Student: The target is the molybdopterin synthase sulfur carrier subunit from Bacteroidota: MRVSVLAFGIARDILGTRTLDLDLATGQTVGTVVAELMQRYNDLAKLSSMLVAVNESYVPDDYVVKEGDELAIIPPVSGG

The starting antibody Fv, numbered sequentially along each chain, is: VH: QITLKESGPTLVKPTQTLTLTCTVSGFSLTNNADHWIRQPPGKALEWLGVISPRGFKDYNAAFMSRLTITKDNSKNQVVLTMNNMDPVDTATYYCARDGEKHWYFQYWGQGTLVTVSS VL: DIQMTQSPSSLSASVGDRVTITCKASQDVLKYVAWYQQKPGKAPKLLIYDASNRHTGVPDRFSGSGYGTDFTFTISSLQPEDIATYFCQQDYDLPFTFGQGTKLEIK

Predicted structure:
């Protein structure tokens, strides 16, 4: 299952790119995808909070990711 | 050659809804994000929002309650809708494409001046 | 929001002069600042990205530097065609924000 990640703020620097393509097992949630990214990119785990949007909406961690989804990772920047 | 062109009304009355269309050429909206940015006369540019290849949308919070960005990939069009226009919304409105690996704006439309007046 | 504060607001200089414009971010934006040139009635044109990299086709008299919060844009030898407004943009985080601009004139 192909999924794209868009990175903003410090997440862009941690991932080394504004976009990252992932090949995921079916049935994974946003929470499990973020956990795998945190394992791959240790500094990502240091963020106290971040918002994840899928395509058009911010989503909770239990959202089940679908083929072709686009996950935007938006860490807190100011006032956040 | 990559081009973007804004089209729509140049004069709207206060409280009316503005609808602008960005028509793109030389690239695909399935591969590239498109942004709307405006510039009030003599003032700084203001980023309004983005629509990504697969439909991620984010809006500047200052305009979020009145702003919608949609697109039609097959027509190469991105549409800005802004409700409840006010004279302070008078500006040149641009659509722009970011860089493939960056969020800076490499390609801009020529812009369209929208005047909000009674 | 990350504010970008530019200095000076306007500048008058002679052909051949070195021109320096500064931009200060209200928060750390690392290297993620771009600089644009805008001539009257025209859309902005990208000159510098990632604080210091010239965009393709931009003359080498244009340069940028900075990291974190303090950024500088320089025209090493001003030419008549450089009359424009110049402004910075942070592309670090949403909403992307722009400096208020520096209007450059030839005296």
């Amino acid at each position: 299952m192909r999924v794209s990640v868009l990175a903003f703020g410090i997440a862009r620097d941690i991932l080394g790119t504004r976009t990252l393509d992932l090949d995921l097992a079916t049935g994974q949630t946003v929470g499990t995808v973020v956990a795998e990214l945190m394992q791959r990119y240790n500094d990502l785990a240091k963020l106290s909070s971040m918002l994840v949007a899928v395509n058009e909406s911010y989503v909770p961690d239990d959202y089940v990711v679908k083929e072709g989804d686009e996950l935007a990772i938006i860490p807190p920047v100011s006032g956040g | 050659q990559i081009t973007l062109k804004e089209s729509g009304p140049t004069l709207v009355k206060p409280t009316q809804t503005l609808t602008l269309t960005c028509t793109v050429s030389g690239f695909s909206l399935t591969n590239n994000a498109d942004h709307w940015i405006r510039q009030p006369p003599g003032k700084a540019l203001e980023w309004l929002g983005v629509i990504s290849p697969r439909g991620f949308k984010d809006y500047n919070a200052a305009f979020m309650s009145r702003l919608t960005i949609t697109k039609d990939n097959s027509k190469n069009q991105v549409v800005l809708t802004m409700n409840n226009m006010d004279p302070v919304d008078t500006a040149t409105y641009y659509c722009a494409r970011d860089g493939e690996k960056h969020w800076y704006f490499q390609y801009w439309g020529q812009g369209t001046l929208v005047t909000v007046s009674s | 929001d990350i504010q970008m504060t530019q200095s000076p607001s306007s500048l008058s200089a002679s052909v051949g002069d070195r021109v320096t414009i500064t931009c200060k971010a209200s928060q750390d934006v690392l290297k993620y600042v771009a600089w644009y040139q805008q001539k009257p009635g025209k859309a902005p044109k990208l000159l510098i990205y990632d604080a210091s990299n010239r965009h393709t086709g931009v003359p080498d008299r244009f340069s940028g530097s900075g990291y974190g919060t303090d950024f500088t844009f320089t025209i090493s030898s001003l030419q008549p065609e450089d009359i424009a407004t110049y402004f910075c943009q942070q592309d670090y985080d949403l909403p992307f924000t722009f400096g208020q601009g520096t209007k450059l004139e030839i005296k």

Tutor: All structures and binding outcomes here are computed predictions, not laboratory measurements.

Student: Is the binder worse after heavy p.Asp58Gln and p.His102Leu?

Tutor: Yes, it is predicted to bind far worse. Heavy Asp58 only grazes target Tyr58, and heavy His102 hydrogen-bonds to target Arg18 through its backbone, which leucine could also do. The variant has no reliable pose, and these contacts don't explain the drop. The start remains the working design.

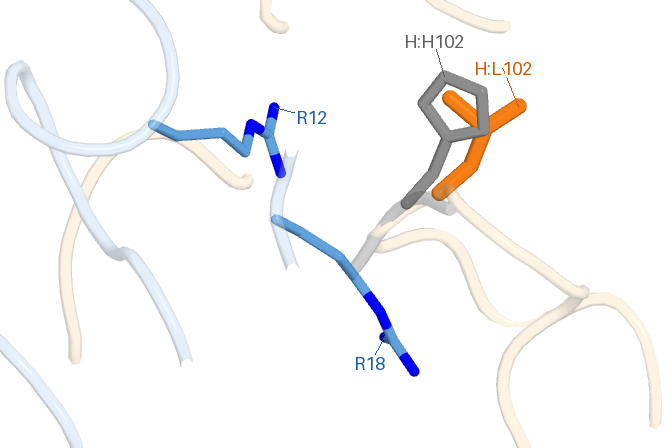
Heavy p.His102Leu is overlaid on the earlier pose near target Arg12 and Arg18, with the old side chain gray, the new one orange and target residues blue. Throughout, dashed lines are the polar contacts of just the one model drawn; the description keeps to bonds found in a majority of the models.

Student: Claim: heavy p.Arg54Leu and p.Trp103Gln with light p.Asp93Ser make a better binder. Agree or disagree?

Tutor: Disagree; predicted binding is worse. Heavy Arg54 contacts target Gly68 and Glu70, light Asp93 meets target Gly9 and Val77, and heavy Trp103 lies against target Phe8, Arg12 and Arg18. The new contacts are uncertain, but glutamine probably cannot replace tryptophan's broad aromatic face.

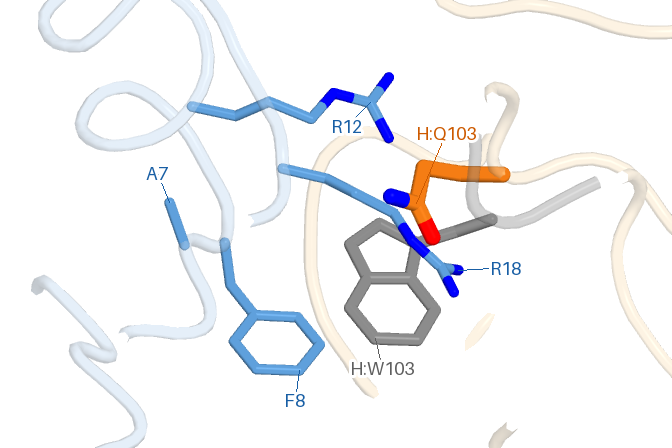
Heavy p.Trp103Gln is overlaid on the earlier pose beside target Ala7, Phe8, Arg12 and Arg18.

Student: Do heavy p.Pro53Gln and light p.Asp93Lys affect binding at all?

Tutor: Yes, they are predicted to weaken it. Heavy Pro53 only brushes target Glu70, while the light change reverses a charge beside target Gly9 and Val77. Without a dependable pose, the cause stays open.

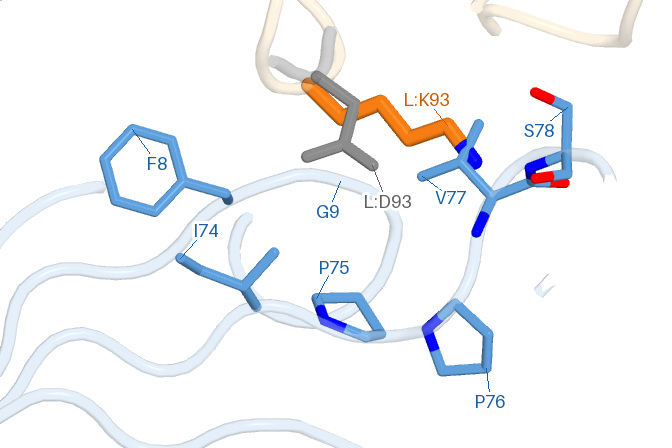
Light p.Asp93Lys is overlaid on the earlier pose near target Gly9 and Val77.

Student: Characterise the outcome of heavy p.Arg54Asn and p.His102Tyr with light p.Phe96Trp.

Tutor: Greatly impaired binding is predicted, with no trustworthy placement. Asparagine may lack heavy Arg54's reach toward target Gly68, and tryptophan may crowd target Phe8 where light Phe96 fits. Neither effect can be separated from changing heavy His102 beside target Arg18.

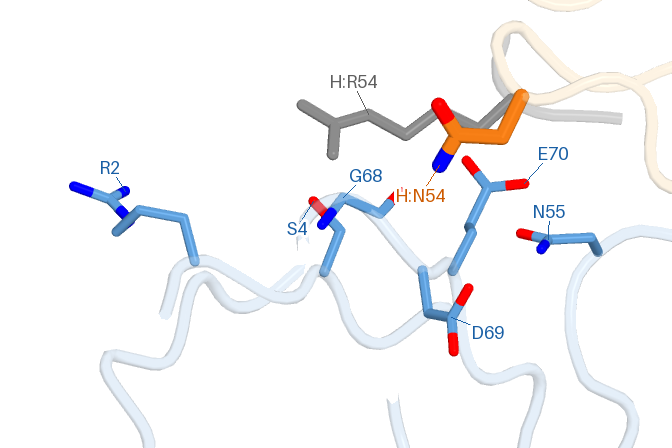
Heavy p.Arg54Asn is overlaid on the earlier pose near target Gly68 and Glu70.

Student: Is binding worse after heavy p.Phe56Tyr and light p.Tyr32Glu?

Tutor: Yes, far worse in the prediction. Heavy Phe56 occupies a hydrophobic patch of target Leu6, Phe8, Ala53, Ala72 and Ile74, where a hydroxyl may be costly. Light Tyr32 hydrogen-bonds to target Asp13, which could repel glutamate. The new arrangement is too uncertain to confirm either idea.

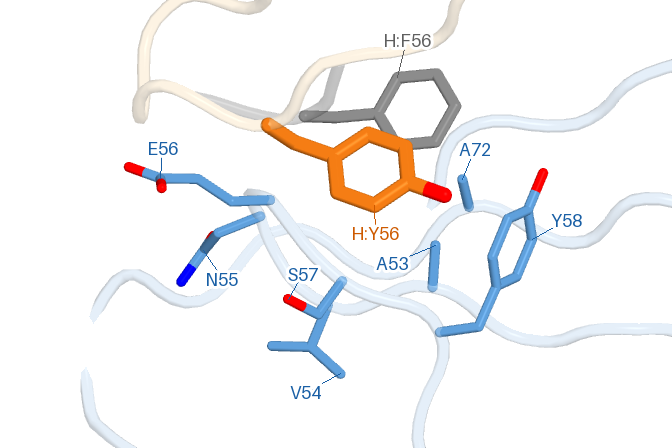
Heavy p.Phe56Tyr is overlaid on the earlier pose near target Ala53, Asn55 and Ala72.

Student: Claim: heavy p.Gly55Asn with p.Phe56Ile beats the working design. Agree?

Tutor: Disagree; modelled binding is far worse. Heavy Gly55 has little contact to lose, whereas branched isoleucine may cover the hydrophobic patch less well than heavy Phe56. With no settled pose, neither change can take the blame alone.

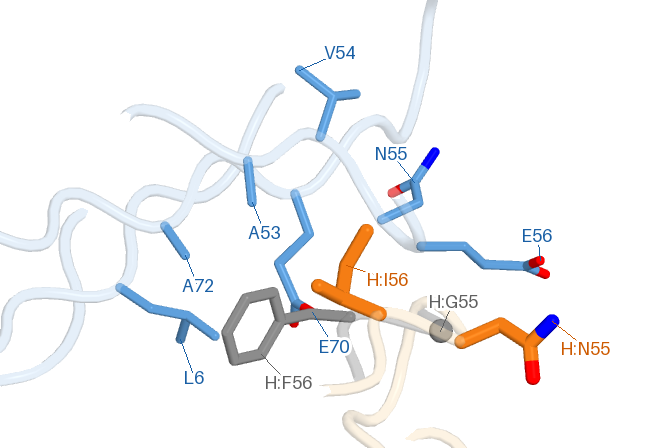
Heavy p.Phe56Ile and p.Gly55Asn are overlaid on the earlier pose near target Leu6, Glu70 and Ala72.

Student: Do heavy p.Gly55Leu and light p.Leu30Val do anything to binding?

Tutor: Yes, they are expected to weaken it. Heavy Gly55 skims target Asn55, Glu56 and Glu70, polar company that may not suit leucine. Shortening light Leu30 could loosen its packing against target Asp13, though the new contacts are unresolved.

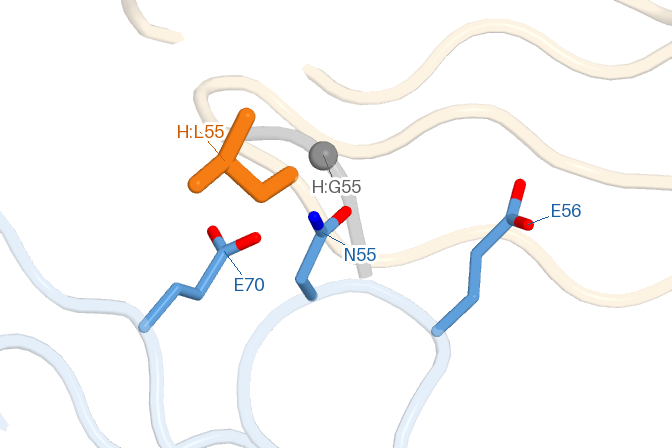
Heavy p.Gly55Leu appears with target Asn55, Glu56 and Glu70.

Student: Characterise heavy p.Pro53Leu with light p.Asp91Asn.

Tutor: Impaired binding is predicted. Heavy Pro53 hardly engages the target, but light Asp91 forms a salt bridge with target Arg12. Neutral asparagine cannot keep that charge pairing, a plausible cost, although no clear pose emerges.

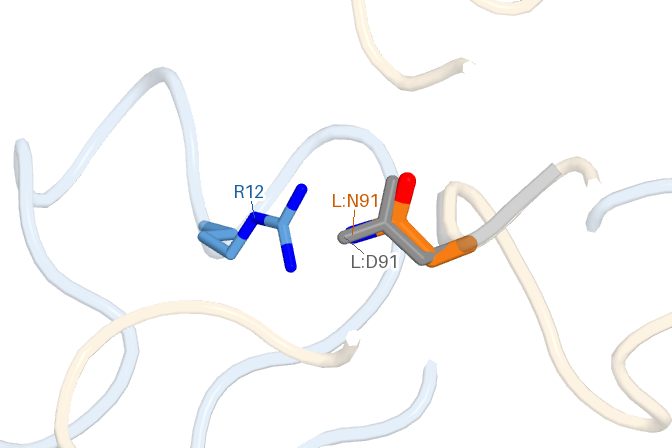
Light p.Asp91Asn is overlaid on the earlier pose beside target Arg12.

Student: Is the binder worse with heavy p.Arg54Lys and p.Trp103Ser?

Tutor: Yes, computed binding is worse, and the placement is uncertain. Lysine keeps arginine's charge but not its hydrogen-bonding geometry. Serine removes the ring that supplies heavy Trp103's packing and its bond to the target Ala7 backbone. Either loss could matter.

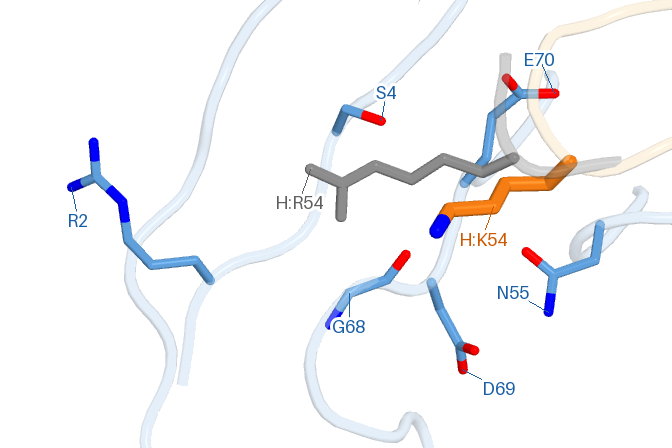
Heavy p.Arg54Lys appears with target Gly68, Asp69 and Glu70.

Student: Claim: heavy p.Ser52Ala, p.Pro53Ser and p.Gly55Asn improve the binder. Agree or disagree?

Tutor: Agree, it is predicted to bind far better, and this becomes the working design. Heavy Ala52 gives up serine's hydrogen bond to target Glu70, but heavy Ser53 now bonds to that residue through both side chain and backbone. Heavy Asn55 bonds to target Asp69 and Glu70, and heavy Arg54 and Phe56 gain contacts with the latter. The loop seems to suit this acidic edge better, though the credit belongs to the changes together.

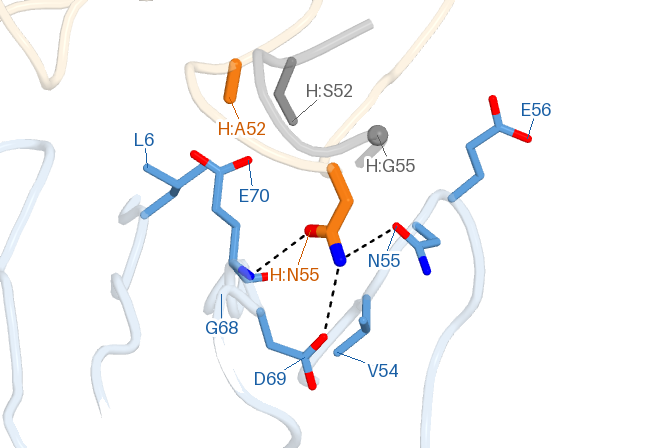
Heavy p.Gly55Asn and p.Ser52Ala appear with target Leu6, Asp69 and Glu70.

Student: Do heavy p.Arg54Gln and p.Trp103Ile with light p.Tyr92Val alter binding?

Tutor: Yes, predicted binding weakens greatly. In the working design, heavy Arg54 rests against target Gly68 and Glu70, heavy Trp103 against target Leu6, Phe8 and Arg18, and light Tyr92 against target Gly9 and Ile10. Smaller replacements may leave gaps, but the variant cannot be placed reliably.

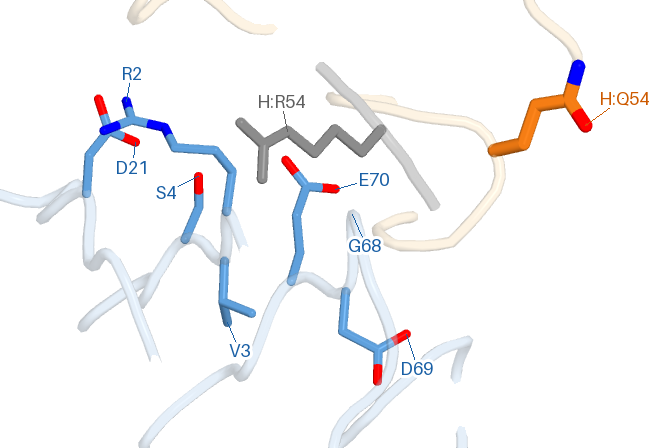
Heavy p.Arg54Gln is overlaid on the earlier pose near target Arg2, Gly68 and Glu70.

Student: Characterise light p.Tyr92Phe with p.Asp93Asn.

Tutor: Improved binding is predicted, so both carry forward. Light Phe92 keeps the packing and the backbone bond with target Gly9, while losing tyrosine's bond to the target Ile10 backbone. Light Asn93, like aspartate, only grazes target Phe8 and Gly9. The contacts don't explain the gain, though lower polarity may suit this nonpolar stretch.

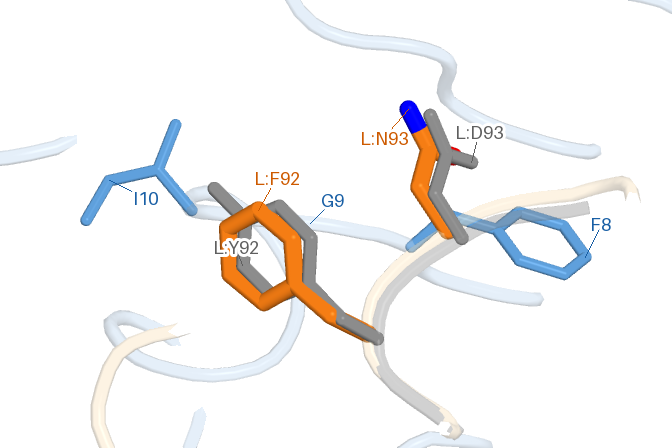
Light p.Tyr92Phe and p.Asp93Asn appear with target Phe8, Gly9 and Ile10.

Student: Is binding worse after heavy p.Asp58Gly and p.Lys101Asp?

Tutor: No, it is modelled as better, and both join the working design. Heavy position 58 has no lasting contact before or after. Heavy Lys101 bonds to target Arg12 and Arg18 only through its backbone, whereas aspartate uses its side chain to bond to target Thr17 and the backbone of Arg18 and Thr19. Heavy Trp103 also gains packing against target Arg12. A short acid plausibly suits these arginine-rich surroundings, but neither change is tried alone.

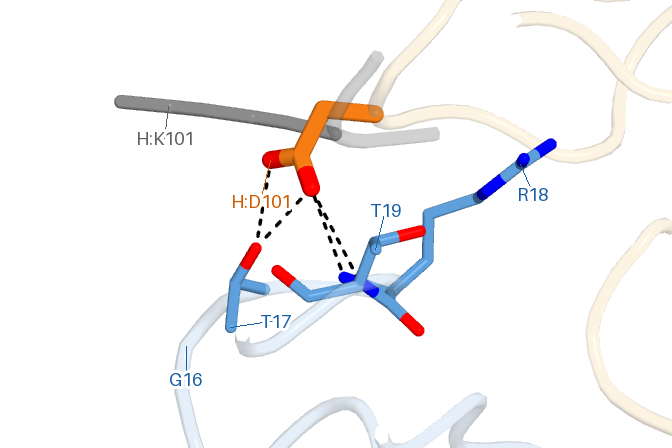
Heavy p.Lys101Asp appears with target Thr17, Arg18 and Thr19.

Student: Claim: heavy p.Asn55Gly with light p.Tyr32Pro and p.Asp91Ser binds better. Agree?

Tutor: Disagree; it is predicted to bind far worse. Heavy Gly55 keeps only its backbone bond to target Glu70. Light Pro32 and Ser91 make no stable contact, so the hydrogen bond to target Asp13 and the salt bridge to target Arg12 disappear, along with nearby packing. Losses on both chains probably contribute.

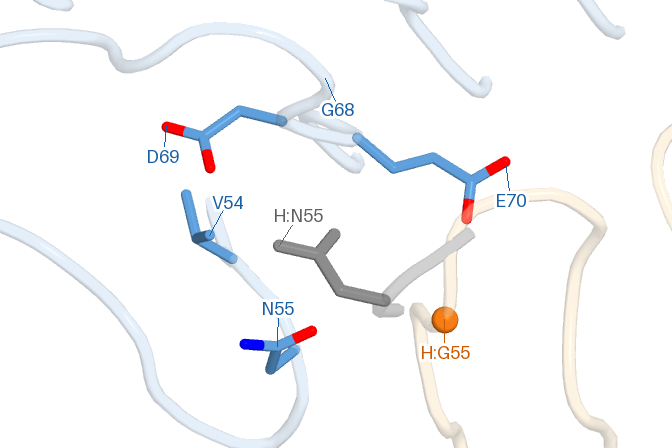
Heavy p.Asn55Gly appears with target Asp69 and Glu70.

Student: Do heavy p.Phe56Ile and p.Tyr59Arg make any difference?

Tutor: Yes, computed binding is much weaker. Heavy Phe56 sits against target Leu6, Phe8, Glu70 and Ala72, and heavy Tyr59 leans on target Glu56. The variant's contacts cannot be read reliably. Both designs with isoleucine at heavy position 56 fare badly, which suggests the flat ring matters, though each carries a second change.

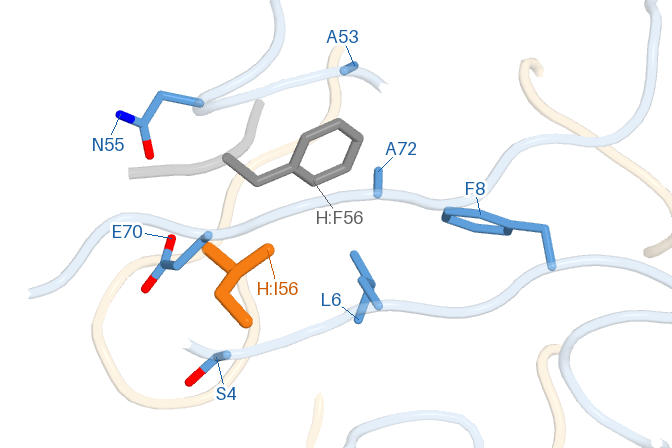
Heavy p.Phe56Ile appears with target Leu6, Phe8, Glu70 and Ala72.

Student: Characterise heavy p.Asn55Gly with light p.Asn93Pro.

Tutor: Modelled binding is greatly impaired. Heavy Asn55's side-chain bonds to target Asp69 and Glu70 vanish again, and light position 93 trades target Gly9 for Val77. Heavy Arg54 also loses its packing against target Gly68, and heavy Asp101 its hold on target Thr17. This suggests heavy Asn55 matters, though proline may also distort the light loop.

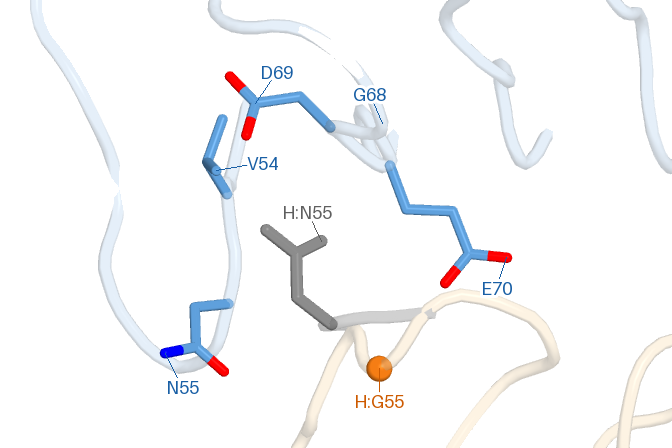
Heavy p.Asn55Gly appears with target Gly68, Asp69 and Glu70.

Student: Is the binder worse after heavy p.Arg54Leu with light p.Phe92Trp and p.Asn93Leu?

Tutor: Yes, it is predicted to bind far worse. Leucine cannot make heavy Arg54's side-chain hydrogen bond to target Ser4. Tryptophan may be too bulky where light Phe92 meets target Gly9 and Ile10, and light Asn93 also touches that glycine. No dependable pose separates these possibilities.

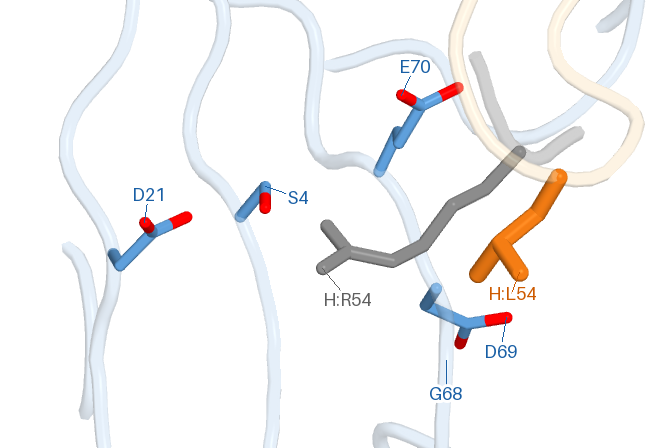
Heavy p.Arg54Leu is overlaid on the earlier pose near target Ser4, Gly68 and Glu70.

Student: Which design is best overall?

Tutor: The one carrying heavy p.Ser52Ala, p.Pro53Ser, p.Gly55Asn, p.Asp58Gly and p.Lys101Asp with light p.Tyr92Phe and p.Asp93Asn. Its interface is modelled with confidence, and it is predicted to bind far better than the start. Its sequence is: VH: QITLKESGPTLVKPTQTLTLTCTVSGFSLTNNADHWIRQPPGKALEWLGVIASRNFKGYNAAFMSRLTITKDNSKNQVVLTMNNMDPVDTATYYCARDGEDHWYFQYWGQGTLVTVSS VL: DIQMTQSPSSLSASVGDRVTITCKASQDVLKYVAWYQQKPGKAPKLLIYDASNRHTGVPDRFSGSGYGTDFTFTISSLQPEDIATYFCQQDFNLPFTFGQGTKLEIK

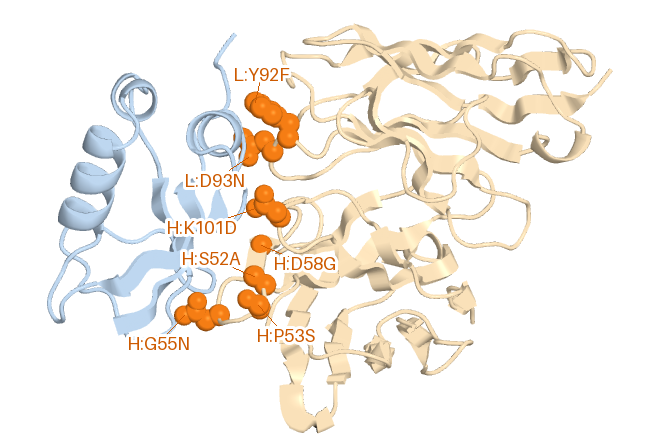
The final complex shows the target in pale blue and the binder in pale orange, with side chains that differ from the start as orange spheres.

Student: What does this target want from a binder?

Tutor: The predictions favor aromatic rings over target Leu6 and Phe8, supplied by heavy Phe56 and Trp103 with support from light Leu94 and Phe96, and another ring, light Phe92, against target Gly9 and Ile10. Along target Asp69 and Glu70, they favor hydrogen-bond donors: heavy Ser53, Arg54 and Asn55. The target's arginines suit short acids, light Asp91 for Arg12 and heavy Asp98 and Asp101 around Arg18, while light Tyr32 offers a hydroxyl to target Asp13.

They disfavor replacing the rings at heavy 56 and 103 or light 32, enlarging those at light 92 and 96, neutralising light Asp91, and giving up heavy Arg54 or Asn55. Every design combines changes, so each preference at a single position remains an inference.